# Edits to an antibody Fv against a Bacillaceae DUF3221 domain-containing protein

Target, a DUF3221 domain-containing protein from Bacillaceae (possibly a single domain): MKRIIFLFIFLLVGCGTSGQNGDVAEMTVTGYVLEVGERILINEKITEEEFETKTEQEIHDEYYLSSTFFSIRFVDQSVVSKLEVGQKVKIVVDGAIAESAPAQAKAREIEIVKE

Starting Fv: VH: QVQLVQSGAEVKKPGASVKVSCKGSGYTFNDYNIHWVRQAPGQRLEWIGEIDLVFRDAYYNQKFKGRVTLTVDISASTAYMELSSLRSEDTAVYYCARRNPPTRYYEVDEVWGQGTLVTVSS VL: DVVMTQSPLSLPVTPGEPASISCRSSQSLVQFNGFSYFNWYLQKPGQSPQLLIYGDRPGSSGVPDRFSGSGSGTDFTLKISRVEAEDVGVYYCMQGTLLPATFGQGTKVEIK

This is the structural model for those sequences.
Amino acid sequence: MKRIIFLFIFLLVGCGTSGQNGDVAEMTVTGYVLEVGERILINEKITEEEFETKTEQEIHDEYYLSSTFFSIRFVDQSVVSKLEVGQKVKIVVDGAIAESAPAQAKAREIEIVKE
Amino acid sequence: QVQLVQSGAEVKKPGASVKVSCKGSGYTFNDYNIHWVRQAPGQRLEWIGEIDLVFRDAYYNQKFKGRVTLTVDISASTAYMELSSLRSEDTAVYYCARRNPPTRYYEVDEVWGQGTLVTVSS
Amino acid sequence: DVVMTQSPLSLPVTPGEPASISCRSSQSLVQFNGFSYFNWYLQKPGQSPQLLIYGDRPGSSGVPDRFSGSGSGTDFTLKISRVEAEDVGVYYCMQGTLLPATFGQGTKVEIK
Repeated sequence: MKRIIFLFIFLLVGCGTSGQNGDVAEMTVTGYVLEVGERILINEKITEEEFETKTEQEIHDEYYLSSTFFSIRFVDQSVVSKLEVGQKVKIVVDGAIAESAPAQAKAREIEIVKE
Repeated sequence: QVQLVQSGAEVKKPGASVKVSCKGSGYTFNDYNIHWVRQAPGQRLEWIGEIDLVFRDAYYNQKFKGRVTLTVDISASTAYMELSSLRSEDTAVYYCARRNPPTRYYEVDEVWGQGTLVTVSS
Repeated sequence: DVVMTQSPLSLPVTPGEPASISCRSSQSLVQFNGFSYFNWYLQKPGQSPQLLIYGDRPGSSGVPDRFSGSGSGTDFTLKISRVEAEDVGVYYCMQGTLLPATFGQGTKVEIK
């Protein structure tokens, strides 16, 4: 009598596919701080001249929807305590950017470039 | 009106698991964080963890590492907390709460569910 | 973890009198110049906690102006300028600045 025991190849479709989700592993964003709170609002397109010559309301009306909110929960507190509106910052992005208006992202590290 | 409605009370034996649901209404569900907090009888509030509905990331109090899982079903507007390997000290009221961070233009908005009593006894 | 220590733990009050609750954190917390995730909650008998104060601002438009929060660094205070009978319950401070979020022991406020 034949006993046929098949089976089972569990193919672990694995983590061999790098770059899944289309994430950018080491992305940085450089821009000006428009708002500081539990998150910071960053705009990459505003110029130093525009920032210095326009009112807060004019900047908001022009740039708010094209800006990105960054969560700063995991950023070094010594940097967070120094953040101010008007600073230029370089941000190491943690994971993906969510495409909303404003966009949403997480910061891993922040460097203040110009105060 | 924003509301969070939790599943009903549960009685469990040690070693079992429990899954508490938290259904939201009156807002766009996936724009907020859902926090989970418990309160043992006569004790202080204790944070279990949170799930970020934008990125689907969960963060846990290390006290519960390996026993708690936070998940979400966006289409059902429902968050879940599952706690495994239950012990008698896990007897508590379990709360969900949702919170949007304040901005220059919006104040903080925080809403709590009614609580779910989980009793663990032999 | 950041330890939040409230004082007093029991606060019998007379309606019309002021009351004050203190909360001390074991680590300095970032304030509104960067961000602050420091809250006061009221849990009335038989109810869920409700956000009373976040930072130094009311948690909602329904919070009476007799409640105020203040403090920085490690020392925080909730004040009630004139206690009312409806103010009974347990008050908790909470920090969410440094994970895990942590709560104080609670202060039970009751009419004497």

Residues were numbered sequentially along each chain, without an antibody numbering scheme. The site on the target included a loop running from Val36 to Arg39, a second from Ile72 to Phe74, and nearby strands and helices. It presented acidic side chains (Glu35, Glu38, Glu56), basic ones (Arg39, Arg73, Lys106) and nonpolar ones (Phe69, Phe74, Ala98, Ala105). Nothing was measured in a laboratory: a model predicted every structure, and its assessment of the interface decided every outcome. Each mutant was made from, and compared with, the best design so far, called the baseline.

(1) Heavy-chain F55R, R99Y and Y105N were combined with light-chain G34P. Heavy-chain Phe55 had rested against target Ala98, Gln104, Ala105 and Lys106, while Arg99 had formed a salt bridge with target Glu38 and Tyr105 had lain against target His60. Light-chain Gly34 had made no steady contact. The mutant ranked far worse and was dropped. It could not be placed reliably on the target, so its new contacts were unknown. Losing the salt bridge, or bringing a positive charge close to target Lys106, may have contributed.

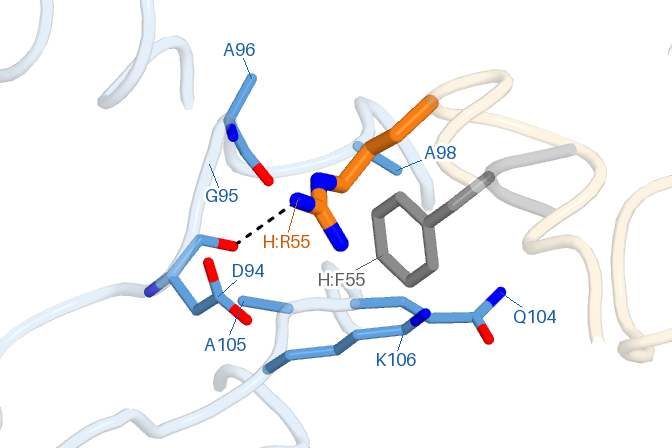
Heavy-chain F55R near target Ala98, Gln104, Ala105 and Lys106, with the old side chain in gray, the new one in orange and target residues in blue. Throughout, dashed lines are the polar contacts of just the one model drawn; the text goes by what most predictions agree on, which may be fewer bonds.

(2) Heavy-chain F55Y added a hydroxyl to the ring beside target Ala98 and Ala105, and heavy-chain D57E lengthened the acid that had paired with target Lys106. The result was a large predicted loss, and the baseline stood. No dependable complex emerged. Because both edits were conservative, the outcome suggested that this patch was sensitive to exact side-chain geometry, though either edit could have been responsible.

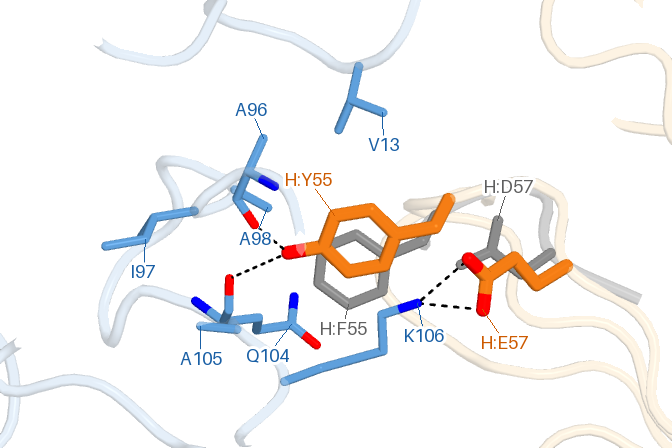
Heavy-chain F55Y and D57E with target Ala98, Gln104, Ala105 and Lys106.

(3) This mutant carried heavy-chain F55Y, P101L and Y105R with light-chain S36T. In the heavy chain, Phe55 had covered the patch around target Ala105, Pro101 had met target Glu38 and Arg39, and Tyr105 had met target His60. Light-chain Ser36 had only grazed target Glu38. Together the edits were expected to hurt greatly, and none was kept. The binding geometry was uncertain. Removing a proline may have loosened CDR-H3, but the mutant also shared F55Y with mutant 2.

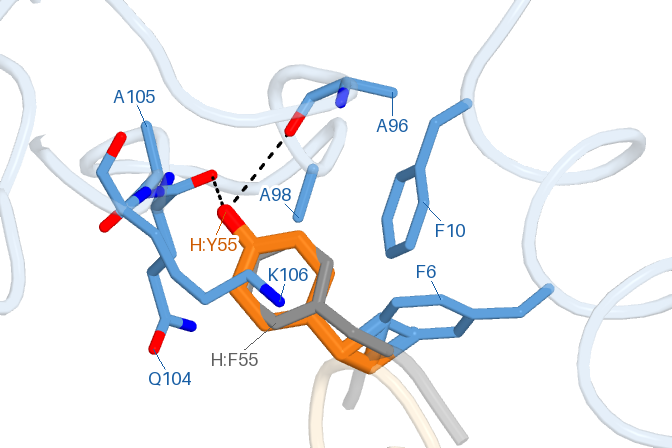
Heavy-chain F55Y with target Ala96, Ala98, Gln104, Ala105 and Lys106.

(4) Heavy-chain V54L enlarged a residue that had leaned on target Gln104, and heavy-chain D57W replaced the salt-bridge partner of target Lys106. The mutant ranked worse, leaving the baseline unchanged. Its contacts could not be read with confidence. Tryptophan is bulky and lacks a negative charge to offer a lysine, so crowding and loss of the ion pair were both plausible causes.

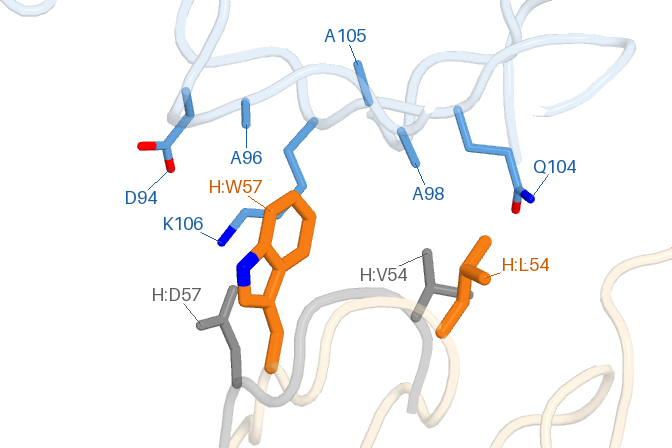
Heavy-chain V54L and D57W with target Ala98, Gln104 and Lys106.

(5) Heavy-chain H35W, E50W and R104Y were made alongside light-chain T97D. Heavy-chain Glu50 had paired with target Arg73. Heavy-chain Arg104 had lain along target Glu35 and Glu56, making a backbone hydrogen bond with the former and a salt bridge with the latter. Heavy-chain His35 had lacked a steady contact, and light-chain Thr97 had brushed target Gln77. A large predicted loss followed, and the set was discarded. No reliable arrangement was found, perhaps because neutral rings had replaced charges that complemented the target.

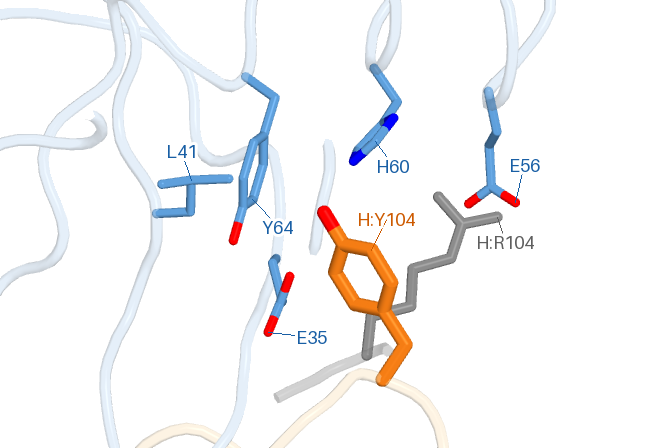
Heavy-chain R104Y, with the mutant overlaid on the earlier design's pose, near target Glu35, Glu56 and His60.

(6) Light-chain F32V and N33G changed adjacent residues in CDR-L1. Phe32 had held no steady contact, and Asn33 had only just reached target Val36. The mutant ranked better and became the baseline. Light-chain Val32 now nestled against target Val36 and Val80, light-chain Val30 also gained contact with Val80, and Gly33 stayed at the fringe of target Val36. The compact valine probably suited this nonpolar patch, while glycine may have let the loop adjust; their effects were not separated.

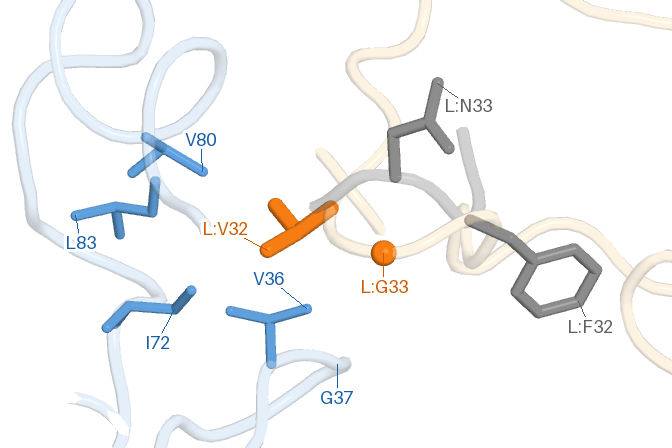
Light-chain F32V and N33G, with the old binder overlaid on the new pose, near target Val36, Ile72 and Val80.

(7) Heavy-chain Y59F, T103Y and Y105N were joined by light-chain L98N. The original residues had contacted target Phe74, Phe69, His60 and Gln77, respectively. This combination ranked far worse and was not retained. Its position on the target was unresolved. The asparagines would have offered less packing surface, and tyrosine may have been too large beside target Phe69, but neither idea could be checked.

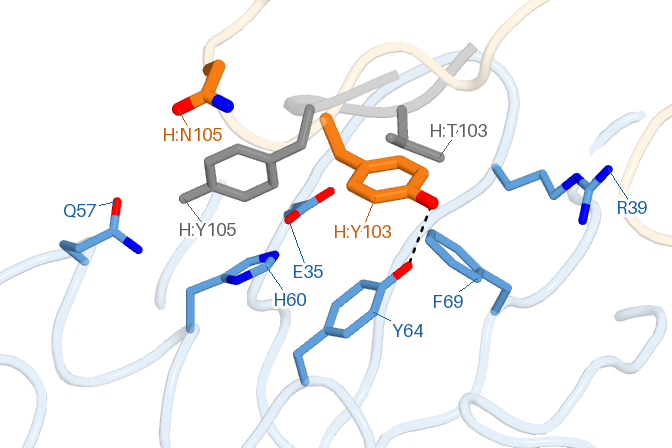
Heavy-chain T103Y and Y105N with target His60, Tyr64 and Phe69.

(8) Light-chain Q31E altered a residue that had skimmed target Ser81, and light-chain L98N altered one that had rested on target Gln77. The ranking was essentially unchanged, so the baseline stayed. Light-chain Glu31 lightly touched target Val80 and Ser81, Asn98 kept only a marginal contact with target Gln77, and light-chain Val30 lost its packing with target Val80. These contacts appeared to matter little, which suggested that the heavy-chain edits were the likelier source of the loss in mutant 7.

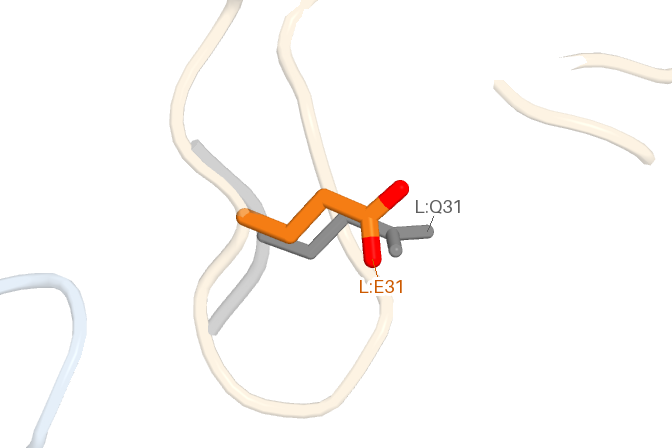
Light-chain Q31E, with no target residue near enough to be drawn.

(9) Heavy-chain T103A trimmed the side chain that had met target Phe69, while light-chain G96A added a methyl group at a residue just touching target Arg73. The pair was expected to hurt severely and was set aside. No trustworthy complex was obtained. Heavy-chain Thr103 had now been both enlarged and shortened in poorly ranked mutants, consistent with a preference for its size, although it was never edited alone.

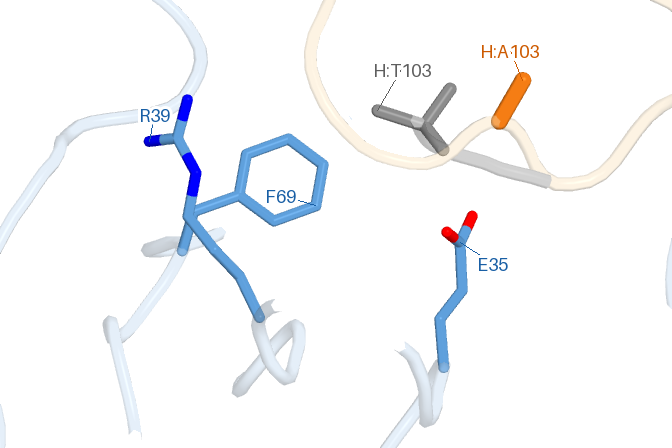
Heavy-chain T103A with target Glu35, Arg39 and Phe69.

(10) Heavy-chain R56L and Y106E were combined with light-chain Y37F and G96Y. Neither heavy-chain residue had steadily touched the target. Light-chain Tyr37 had lain against target Glu38, and Gly96 had grazed target Arg73. The outcome was a predicted gain, and all four edits entered the baseline. Light-chain Tyr96 pressed against target Glu38 and hydrogen-bonded to it, and light-chain Phe37 contacted target Glu38 and Ile72. The new heavy-chain residues still made no steady contact. Elsewhere, light-chain Tyr54 gained a hydrogen bond to target Glu38, heavy-chain Pro101 gained a backbone hydrogen bond with target Arg39, and light-chain Val32 reached target Gly37. Some contacts lapsed, including the backbone bond between heavy-chain Arg104 and target Glu35. Tyrosine hydroxyls are good donors to a carboxylate, so fuller engagement of Glu38 was a likely reason. The alanine in mutant 9 could not have supplied that bond.

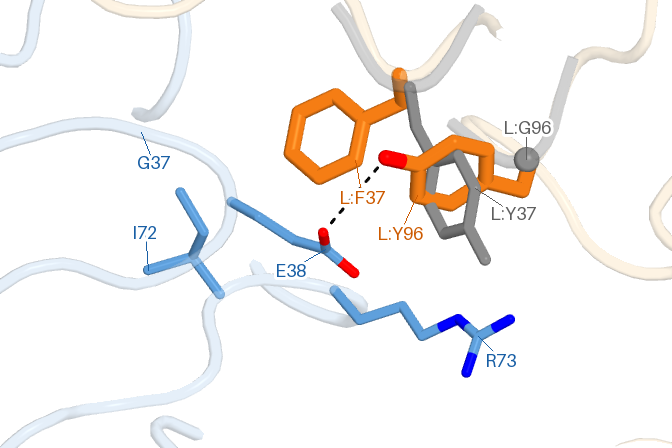
Light-chain Y37F and G96Y with target Gly37, Glu38, Ile72 and Arg73.

(11) Heavy-chain N30T changed a residue without steady target contact, and light-chain F35Y changed a ring that had covered target Gly37 and Glu38. The mutant ranked about level with the baseline and was not adopted. Light-chain Tyr35 only brushed target Gly37, and light-chain Val32 lost its packing there. In the heavy chain, Pro102 replaced Pro101 against target Glu38, Pro101 lost its backbone bond with target Arg39, and Arg104 regained its own with target Glu35. These exchanges may have roughly cancelled.

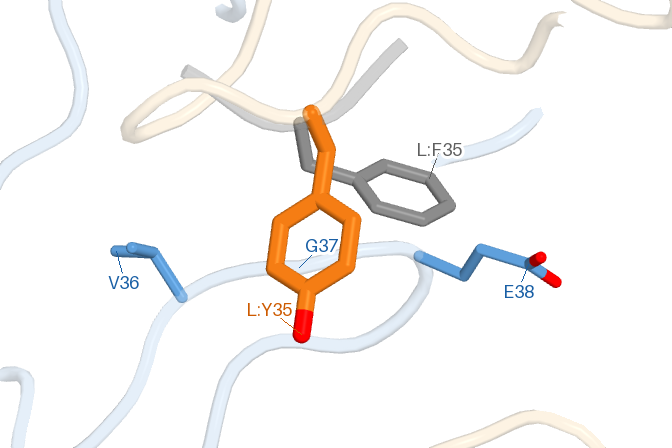
Light-chain F35Y with target Val36, Gly37 and Glu38.

(12) Heavy-chain N30T was paired with heavy-chain E106V, at positions where neither old residue had steadily contacted the target. The edits were expected to help, and both were carried forward. Neither new side chain made a steady contact, so direct interactions did not explain the gain. Light-chain Val32 shifted from target Gly37 to Ile72, and the CDR-H3 contacts rearranged as in mutant 11. Removing a negative charge from a loop facing several target glutamates may have been favorable, but a contribution from N30T could not be excluded.

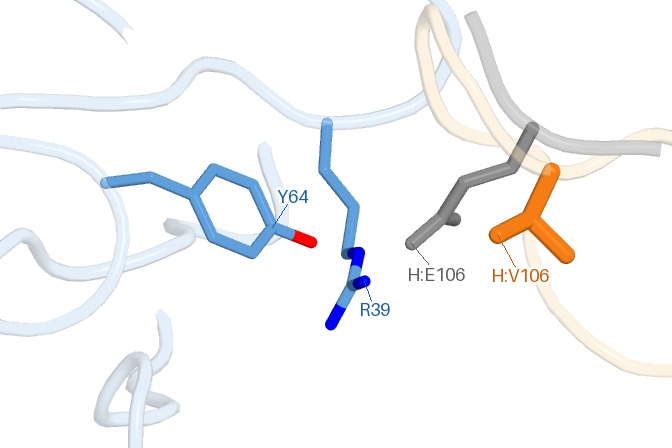
Heavy-chain E106V with target Arg39 and Tyr64.

(13) Light-chain V32F restored phenylalanine where valine had contacted target Val36, Ile72 and Val80, and light-chain T97L replaced a residue at the edge of target Gln77. The predicted loss was large, and the baseline was kept. Light-chain Phe32 met target Val36, Gly37 and Val80 but no longer Ile72, while Leu97 settled against target Gln77. Taken with mutant 6, this suggested that valine fitted the patch better than a ring, although the leucine might instead have disturbed CDR-L3.

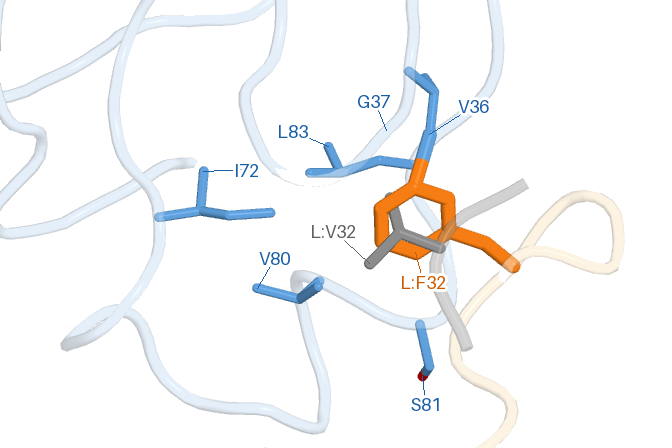
Light-chain V32F with target Val36, Gly37, Ile72 and Val80.

(14) Heavy-chain F55Y accompanied light-chain V30S, Q31A and L99F. Heavy-chain Phe55 had covered target Ala98 and Gln104 through Lys106. In the light chain, Val30 had contacted target Gln77 and Ser81, Gln31 had grazed target Val80 and Ser81, and Leu99 had rested on target Phe74. The mutant ranked far worse and was rejected. Heavy-chain Tyr55 hydrogen-bonded to the backbone of target Gln104 and Ala105 but lost packing with Gln104. Light-chain Ser30 traded packing for a backbone hydrogen bond with target Gln77, Ala31 remained marginal, and Phe99 stayed on target Phe74. The new bonds may not have repaid the lost nonpolar contact and the cost of stripping water from hydroxyls.

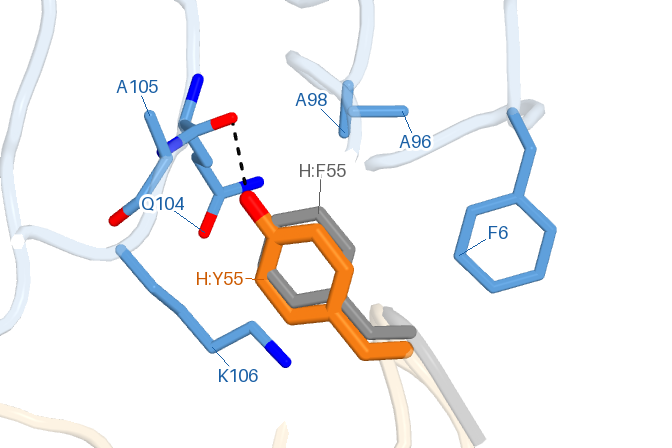
Heavy-chain F55Y with target Ala98, Gln104, Ala105 and Lys106.

Mutant 12 was the best design overall, ranking far better than the start, with a confidently predicted interface. It carried heavy-chain N30T, R56L and Y106V and light-chain F32V, N33G, Y37F and G96Y.

Final Fv: VH: QVQLVQSGAEVKKPGASVKVSCKGSGYTFTDYNIHWVRQAPGQRLEWIGEIDLVFLDAYYNQKFKGRVTLTVDISASTAYMELSSLRSEDTAVYYCARRNPPTRYVEVDEVWGQGTLVTVSS VL: DVVMTQSPLSLPVTPGEPASISCRSSQSLVQVGGFSFFNWYLQKPGQSPQLLIYGDRPGSSGVPDRFSGSGSGTDFTLKISRVEAEDVGVYYCMQYTLLPATFGQGTKVEIK

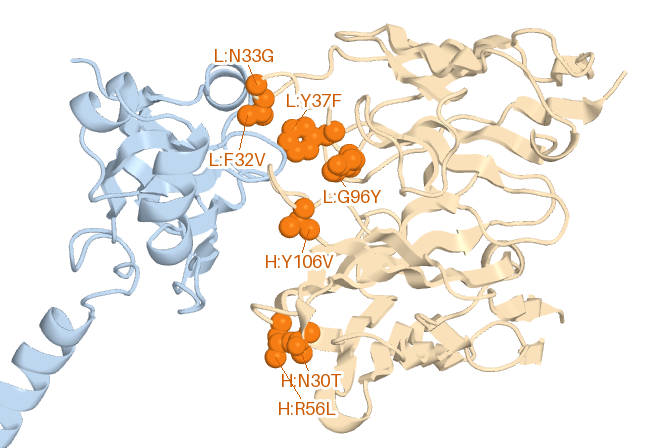
The whole final complex, with the target in pale blue, the binder in pale orange and side chains that differ from the start as orange spheres.

The predictions favored a binder that matched the target's charges: heavy-chain Glu50 and Asp57 opposite target Arg73 and Lys106, and heavy-chain Arg99 and Arg104 opposite target Glu38 and Glu56. They also favored keeping heavy-chain Phe55 on the patch around target Ala105, Thr103 on target Phe69 and Tyr105 on target His60. In the light chain, the preferred designs placed a small branched nonpolar residue at position 32, followed by glycine, against target Val36, Ile72 and Val80. They surrounded target Glu38 with rings at light-chain positions 35 and 37 and a hydrogen-bonding tyrosine at 96. The changes to avoid were replacing the paired charges with aromatic rings, enlarging light-chain position 32, and adding a hydroxyl or charge at heavy-chain position 55. Because every mutant combined edits, each of these single-position preferences remained an inference.